# Designing a minibinder against arsenate reductase

The target was arsenate reductase from Pseudomonadota.

Target sequence: MPPSSSSRSTKKPAREPRSTNCCGRPEVSELTVYGIKSCDTCRKALKWLEAHERAYRWHDLRADGVEIEQLQRWLAAVGAQALINRRSTTWRALSEAERLRAGDPEQAAGLLQANPTLIKRPVFESEGRVQVGFDATVRESL

Starting minibinder: GVYEELVWRLARRIAELDEDGRQFYSELRDEYERARERGASEEEIERMFRRFYRMAQEYEREWYRENYQ

Co-folded model of the target and the binder:
Amino acid sequence: MPPSSSSRSTKKPAREPRSTNCCGRPEVSELTVYGIKSCDTCRKALKWLEAHERAYRWHDLRADGVEIEQLQRWLAAVGAQALINRRSTTWRALSEAERLRAGDPEQAAGLLQANPTLIKRPVFESEGRVQVGFDATVRESL
Amino acid sequence: GVYEELVWRLARRIAELDEDGRQFYSELRDEYERARERGASEEEIERMFRRFYRMAQEYEREWYRENYQ
């Protein structure tokens, strides 16, 4: 179970800050981690986040599904080459016609929605920023 | 069976090639475990391992083509 370690130290009841320096609560952007339960890299990422006390929400691409709009945003943010795992077992099971859809900007999101194991994972999303995989560069930005 | 041992040996080798190879290995194990959970027959498991073997061979050939050609 992911920890709820976010701090809301700036809570004031019903009042907007108006008369002082705005000392809002520390900005802790909401982080969503998308992946698949059985993925070792995803498990490694979640353990790392928990060890660093970084709050996150988990979303299982297979169990919970994923919306076309989200996939289109991810494709636009990182590109098809970064998002689609063309070496996966799922890719190898696709027909030629299905593989061609991956290269068509209008059809790629639908292909991924129908075949979520094509998606490189984990995918991290926070305030519109999208990152894929779990290497040192990704870790530095979390 | 004989294919099972060959498949796992090849898949572990693939997992050492790169991150996609680690994911490929994880996917094979996941599919196998799910098949066992649903009570797949010996015939289904055998067909699955033959398919796994073909995919793993293809993976390795593609990897070397892209990295050593």

All structures and outcomes here were computed, and none was measured in an experiment.

## 1. E27→Y and E62→K

This mutant ranked far below the starting design. On the binder's second helix, E27 had packed against target S88, hydrogen-bonded to T89 and formed a salt bridge with R121. On the third helix, E62 had paired with target R92. The swaps removed both negative charges, and no reliable pose emerged.

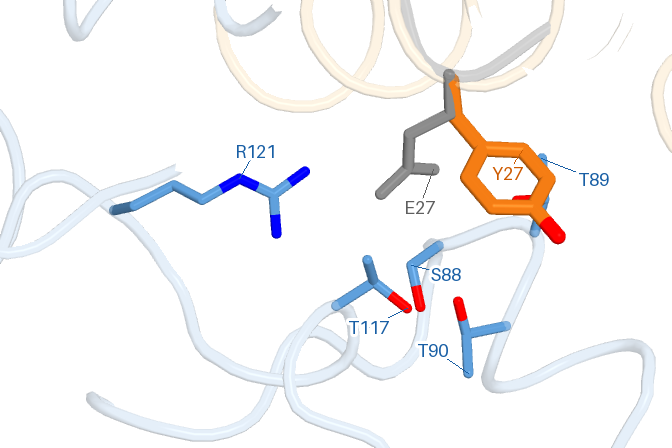
E27→Y overlaid on the earlier pose near target S88, T89 and R121, with the old side chain in gray, the new one in orange and target residues in blue. These views use one predicted model apiece and draw its polar contacts as dashes; the description keeps to bonds found in a majority of the models.

## 2. E27→K and E66→D

These swaps were predicted to diminish binding sharply, and the binder could not be placed with confidence. Lysine put a positive charge where E27 had met target R121, which may have caused repulsion. Aspartate kept the charge of E66, on the third helix, but had less reach toward its partner, target R87.

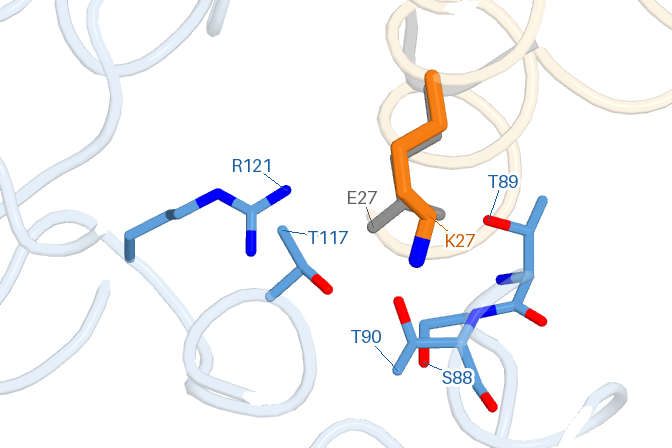
E27→K superimposed on the earlier pose beside target S88, T89 and R121.

## 3. S26→N and E66→A

The calculation strongly disfavored this pair and gave no dependable pose. S26, on the second helix, had only grazed target S38, C39 and D40, and the larger asparagine may have crowded them. Alanine could not maintain E66's salt bridge to target R87. Either swap could have been responsible.

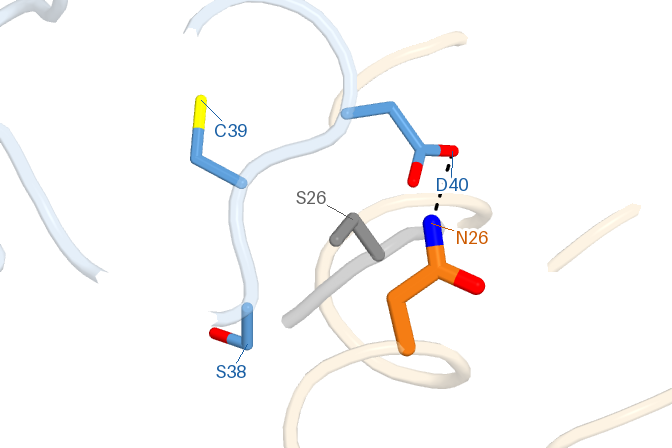
S26→N next to target S38, C39 and D40.

## 4. F24→M and E62→A

Together these were predicted to destabilize the complex severely, leaving its arrangement uncertain. F24, on the second helix, had rested its ring against target T89, and methionine offered a more flexible surface in its place. Alanine removed the acid that had paired with target R92. The starting design remained the current lead.

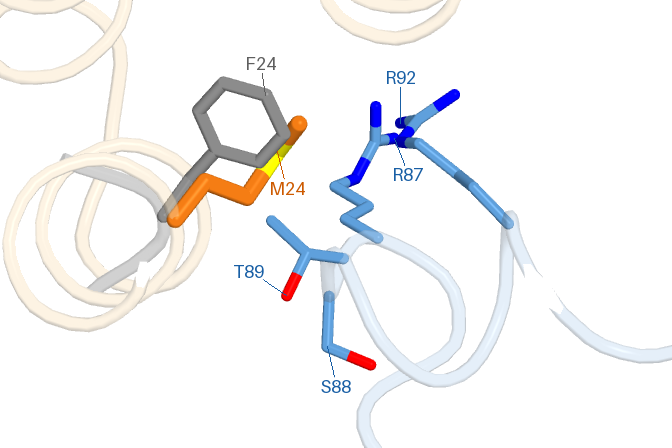
F24→M laid over the earlier pose near target R87, T89 and R92.

## 5. E27→D

This single swap was predicted to boost binding greatly, and the mutant became the current lead. Aspartate kept the salt bridge to target R121 while giving up glutamate's contacts with S88 and T89. Binder R29 also came near the like-charged target R43.

Those changes do not obviously explain the gain. One possibility is that the shorter acid let the helix settle more comfortably while still satisfying the arginine.

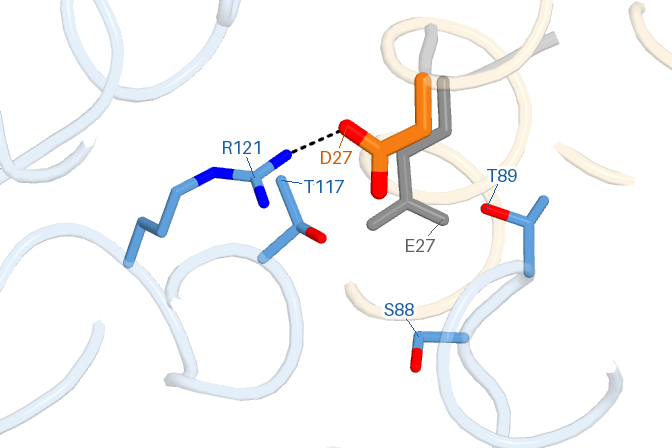
E27→D among target S88, T89, T117 and R121.

## 6. R22→E and Y59→F

The mutant ranked higher than the current lead and replaced it. R22, on the second helix, had made no lasting contact, whereas glutamate packed against and hydrogen-bonded to target T41 and formed a salt bridge with K44. On the third helix, F59 lost tyrosine's hydrogen bonds to target R87 but still lay against R87 and R92.

Binder E19 also traded target T41 for F134, and binder D18 paired with target R87. The charge reversal is a plausible source of the gain, though neither swap was tested alone.

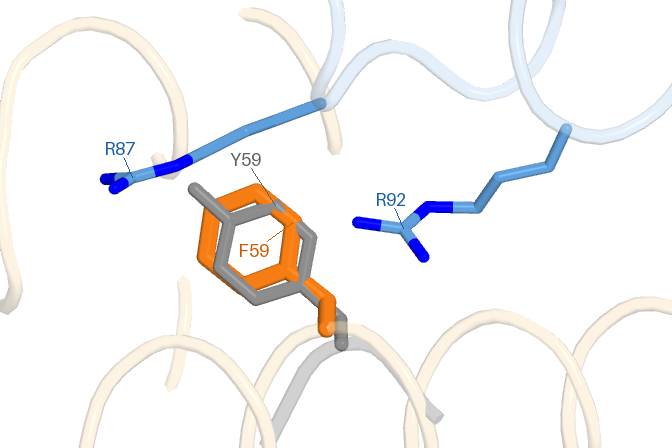
Y59→F against target R87 and R92.

## 7. E19→Y and F59→I

This combination was predicted to be very harmful. Near the start of the second helix, E19 had lain against target G133 and F134 and hydrogen-bonded to the backbone of F134 and D135. Tyrosine lost the D135 bond, added one to the R121 backbone and packed against T41, which binder E22 stopped doing.

I59 still touched target R87 and R92. With so much contact retained, the size of the drop is hard to explain, although a flat ring may suit those arginines better than a branched chain.

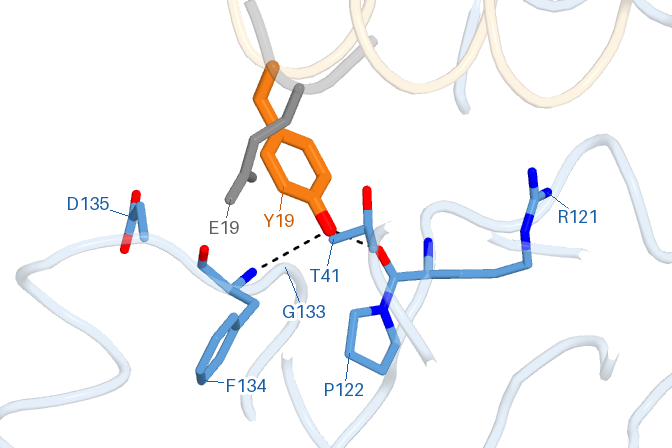
E19→Y near target T41, R121, F134 and D135.

## 8. E5→R and L28→I

The calculation favored this mutant, and both swaps were carried forward. Position 5, on the first helix, had no persistent target contact with either side chain. On the second helix, isoleucine packed against target T89 as leucine had.

Elsewhere, binder D20 gained a salt bridge to target K120, and binder M55 reached target A93. A subtle change in how the helices sat may have helped, but the credit cannot be assigned to either swap.

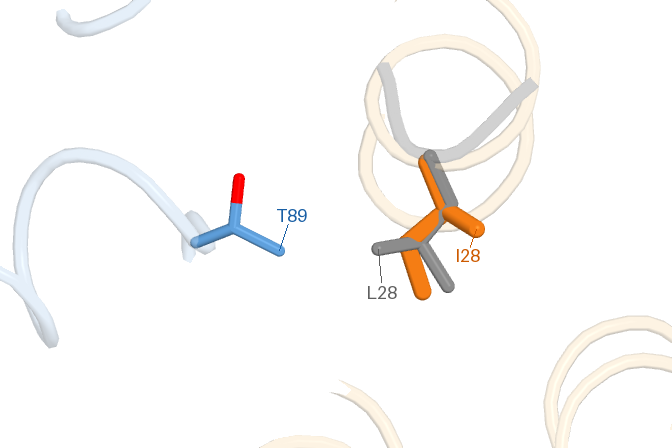
L28→I beside target T89.

## 9. F24→V

Valine was predicted to diminish binding relative to the current lead. Phenylalanine had packed against target T89, while the smaller side chain only brushed R87, S88 and T89. Binder D20 and S26 picked up contacts with target N85 and C39, respectively, and binder E19 lost G133. Since this swap came alone, it suggests that the ring filled useful space.

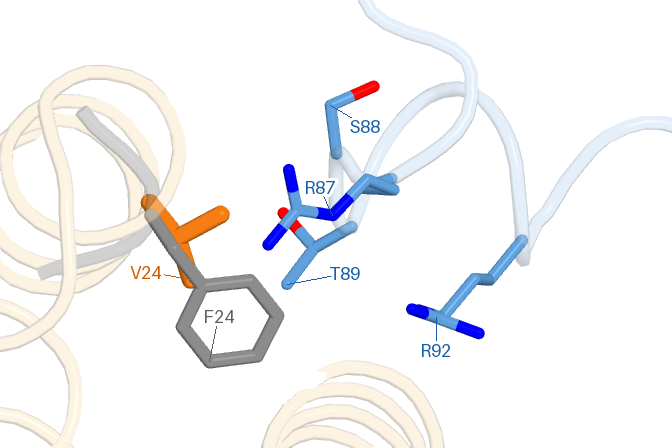
F24→V facing target R87, S88 and T89.

## 10. D27→L and E62→D

This mutant fell far down the ranking and had no trustworthy pose. In the current lead, D27 lay against target T117 and paired with R121, a charge that leucine could not complement. D62 remained acidic but may have been too short to reach target R92 well.

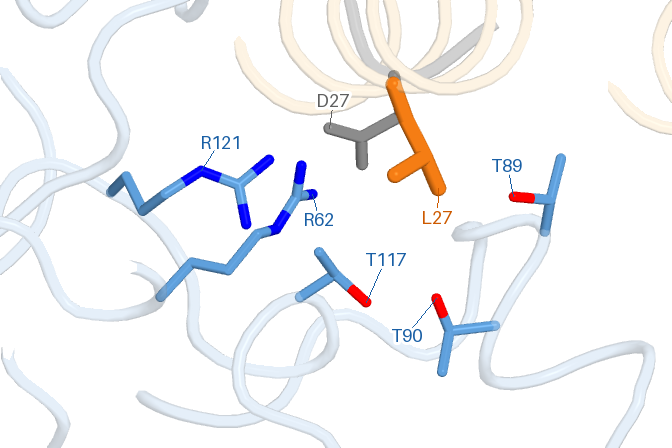
D27→L near target T89, T117 and R121.

## 11. E22→F and F59→Q

A large loss of binding was predicted for this pair. F22 lay across target D40, T41 and K44, without glutamate's hydrogen bond or salt bridge. Q59 still packed against target R87 but exchanged its packing on R92 for a hydrogen bond.

Binder S26 also lost its hydrogen bond to the target D40 side chain, and binder D27 slipped off target T117. The new contacts apparently did not make up for the old ones.

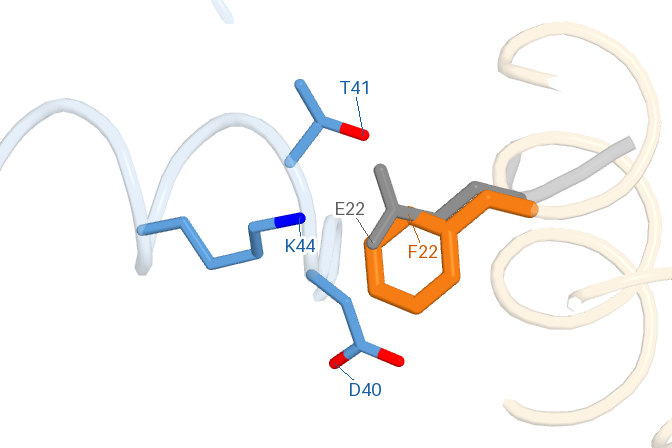
E22→F alongside target D40, T41 and K44.

## 12. E62→K and E66→A

These swaps were heavily disfavored, and the calculation could not settle on a convincing complex. Both glutamates had formed salt bridges from the third helix, E62 to target R92 and E66 to target R87. With the second helix unedited, the result suggests that this acidic pair mattered in its own right.

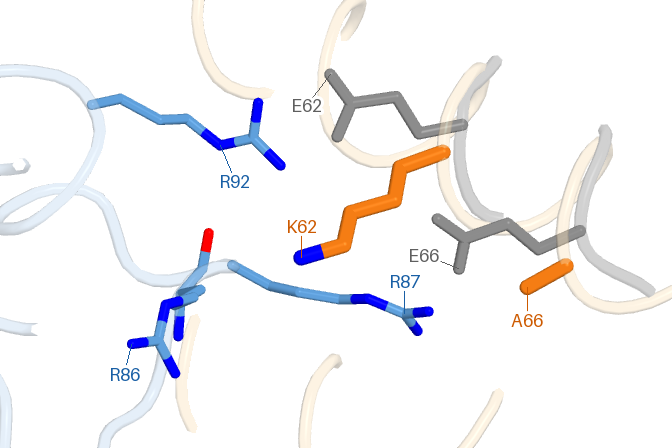
E62→K and E66→A overlaid on the earlier pose near target R86, R87 and R92.

## 13. D20→E and E22→V

The pair was predicted to be harmless but no improvement, so the current lead stayed. On the second helix, the longer E20 kept the salt bridge to target K120 and added one to R87. V22 lost glutamate's bonds to target T41 and K44 and scarcely met the surface. Binder E19 shifted toward target T41, losing its packing on G133 and F134. Gains and losses may have canceled.

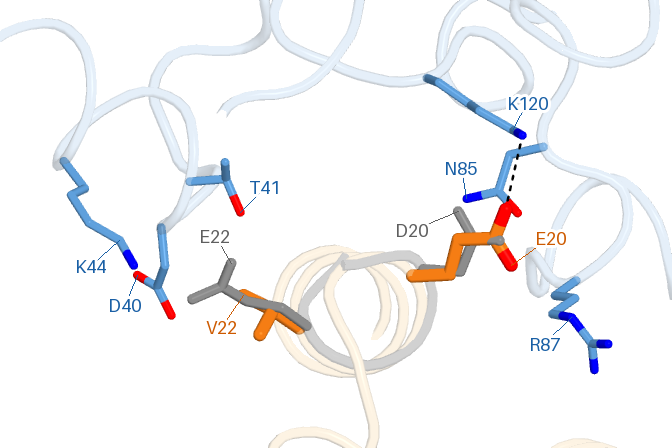
D20→E and E22→V with target T41, K44, R87 and K120.

## 14. D27→H and E62→V

This mutant was predicted to destabilize the complex greatly, and its pose was unresolved. Histidine is bulkier than aspartate and mostly neutral, making it an unlikely substitute opposite target R121. Valine offered no charge to target R92. As in mutant 1, the two losses could not be separated.

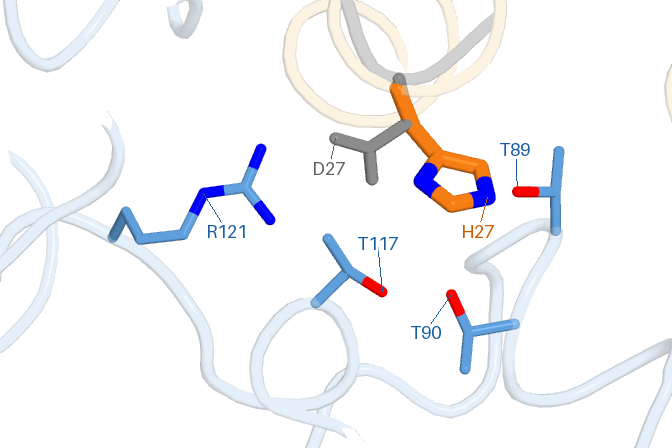
D27→H superimposed on the earlier pose beside target T89, T117 and R121.

## 15. M55→Y and E58→D

These third-helix swaps left the ranking about level and were not kept. Tyrosine covered target T89, R92 and A93, just as methionine had. The shorter D58 lost its salt bridge and made only glancing contact with target R92. That bridge may have been dispensable because binder E62 served the same arginine, or tyrosine may have compensated.

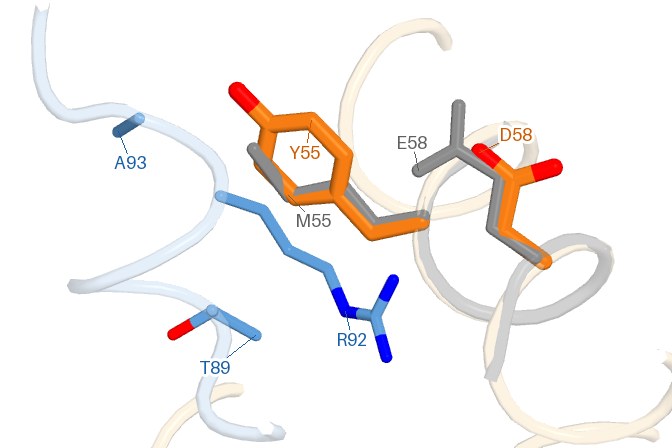
M55→Y and E58→D near target T89, R92 and A93.

## 16. I28→S and R29→H

The calculation ranked this mutant below the current lead. Small, polar serine lost most of isoleucine's contact with target T89. Next along the helix, R29 had hydrogen-bonded to the backbone of target S38 and formed a salt bridge with D40, despite lying near R43. Histidine held no stable contact, and binder S26 lost a hydrogen bond to target D40. Both reduced packing and lost polar bonds could have contributed.

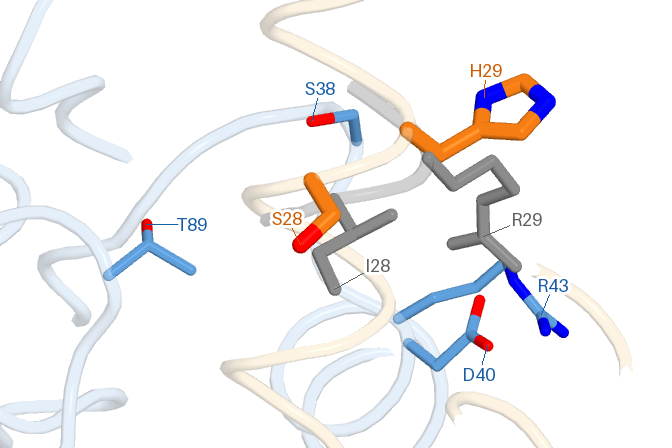
I28→S and R29→H with target S38, D40, R43 and T89.

## What this target wants

The best design overall was mutant 8, carrying E5→R, R22→E, E27→D, L28→I and Y59→F. It ranked far above the start, with a confidently predicted interface.

Final sequence: GVYERLVWRLARRIAELDEDGEQFYSDIRDEYERARERGASEEEIERMFRRFYRMAQEFEREWYRENYQ

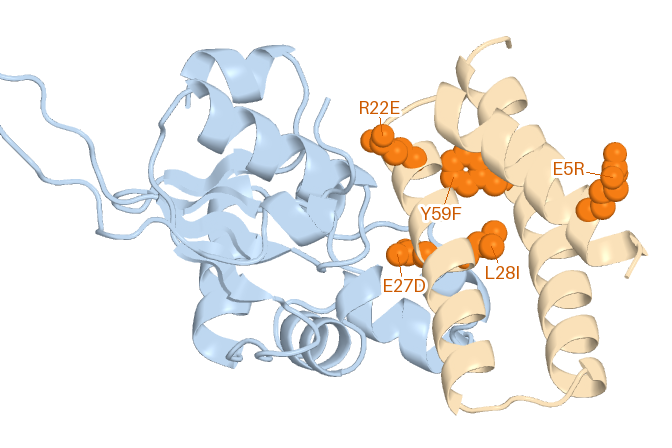
The whole final complex, with the target in pale blue, the binder in pale orange and side chains that differ from the start as orange spheres.

The predictions favor a binder whose second and third helices present acids to the target's basic residues. The clearest preference is for a short aspartate at binder position 27, facing target R121. Glutamates at binder positions 62 and 66, opposite target R92 and R87, also appear important. Every mutant that altered either ranked far lower, although each carried two swaps.

Binder D18, D20, E22 and D30 extend this pattern to target R87, K120, K44 and R62, respectively. Near target D40 the charges reverse, with binder R29 supplying the salt bridge and S26 hydrogen-bonding alongside. Binder E19 and Q23 engage the target backbone at F134 and R121, respectively.

The calculations also favor substantial hydrophobic side chains around target T89, supplied by binder F24, I28 and M55, and an aromatic ring at binder position 59 against target R87 and R92. Binder positions 20, 22, 55 and 58 showed some tolerance in paired swaps.

The changes to avoid, on these predictions, are removing or reversing the charges at binder positions 27, 62 and 66, shortening the latter two, and shrinking the side chains at 24 and 28 that cover target T89.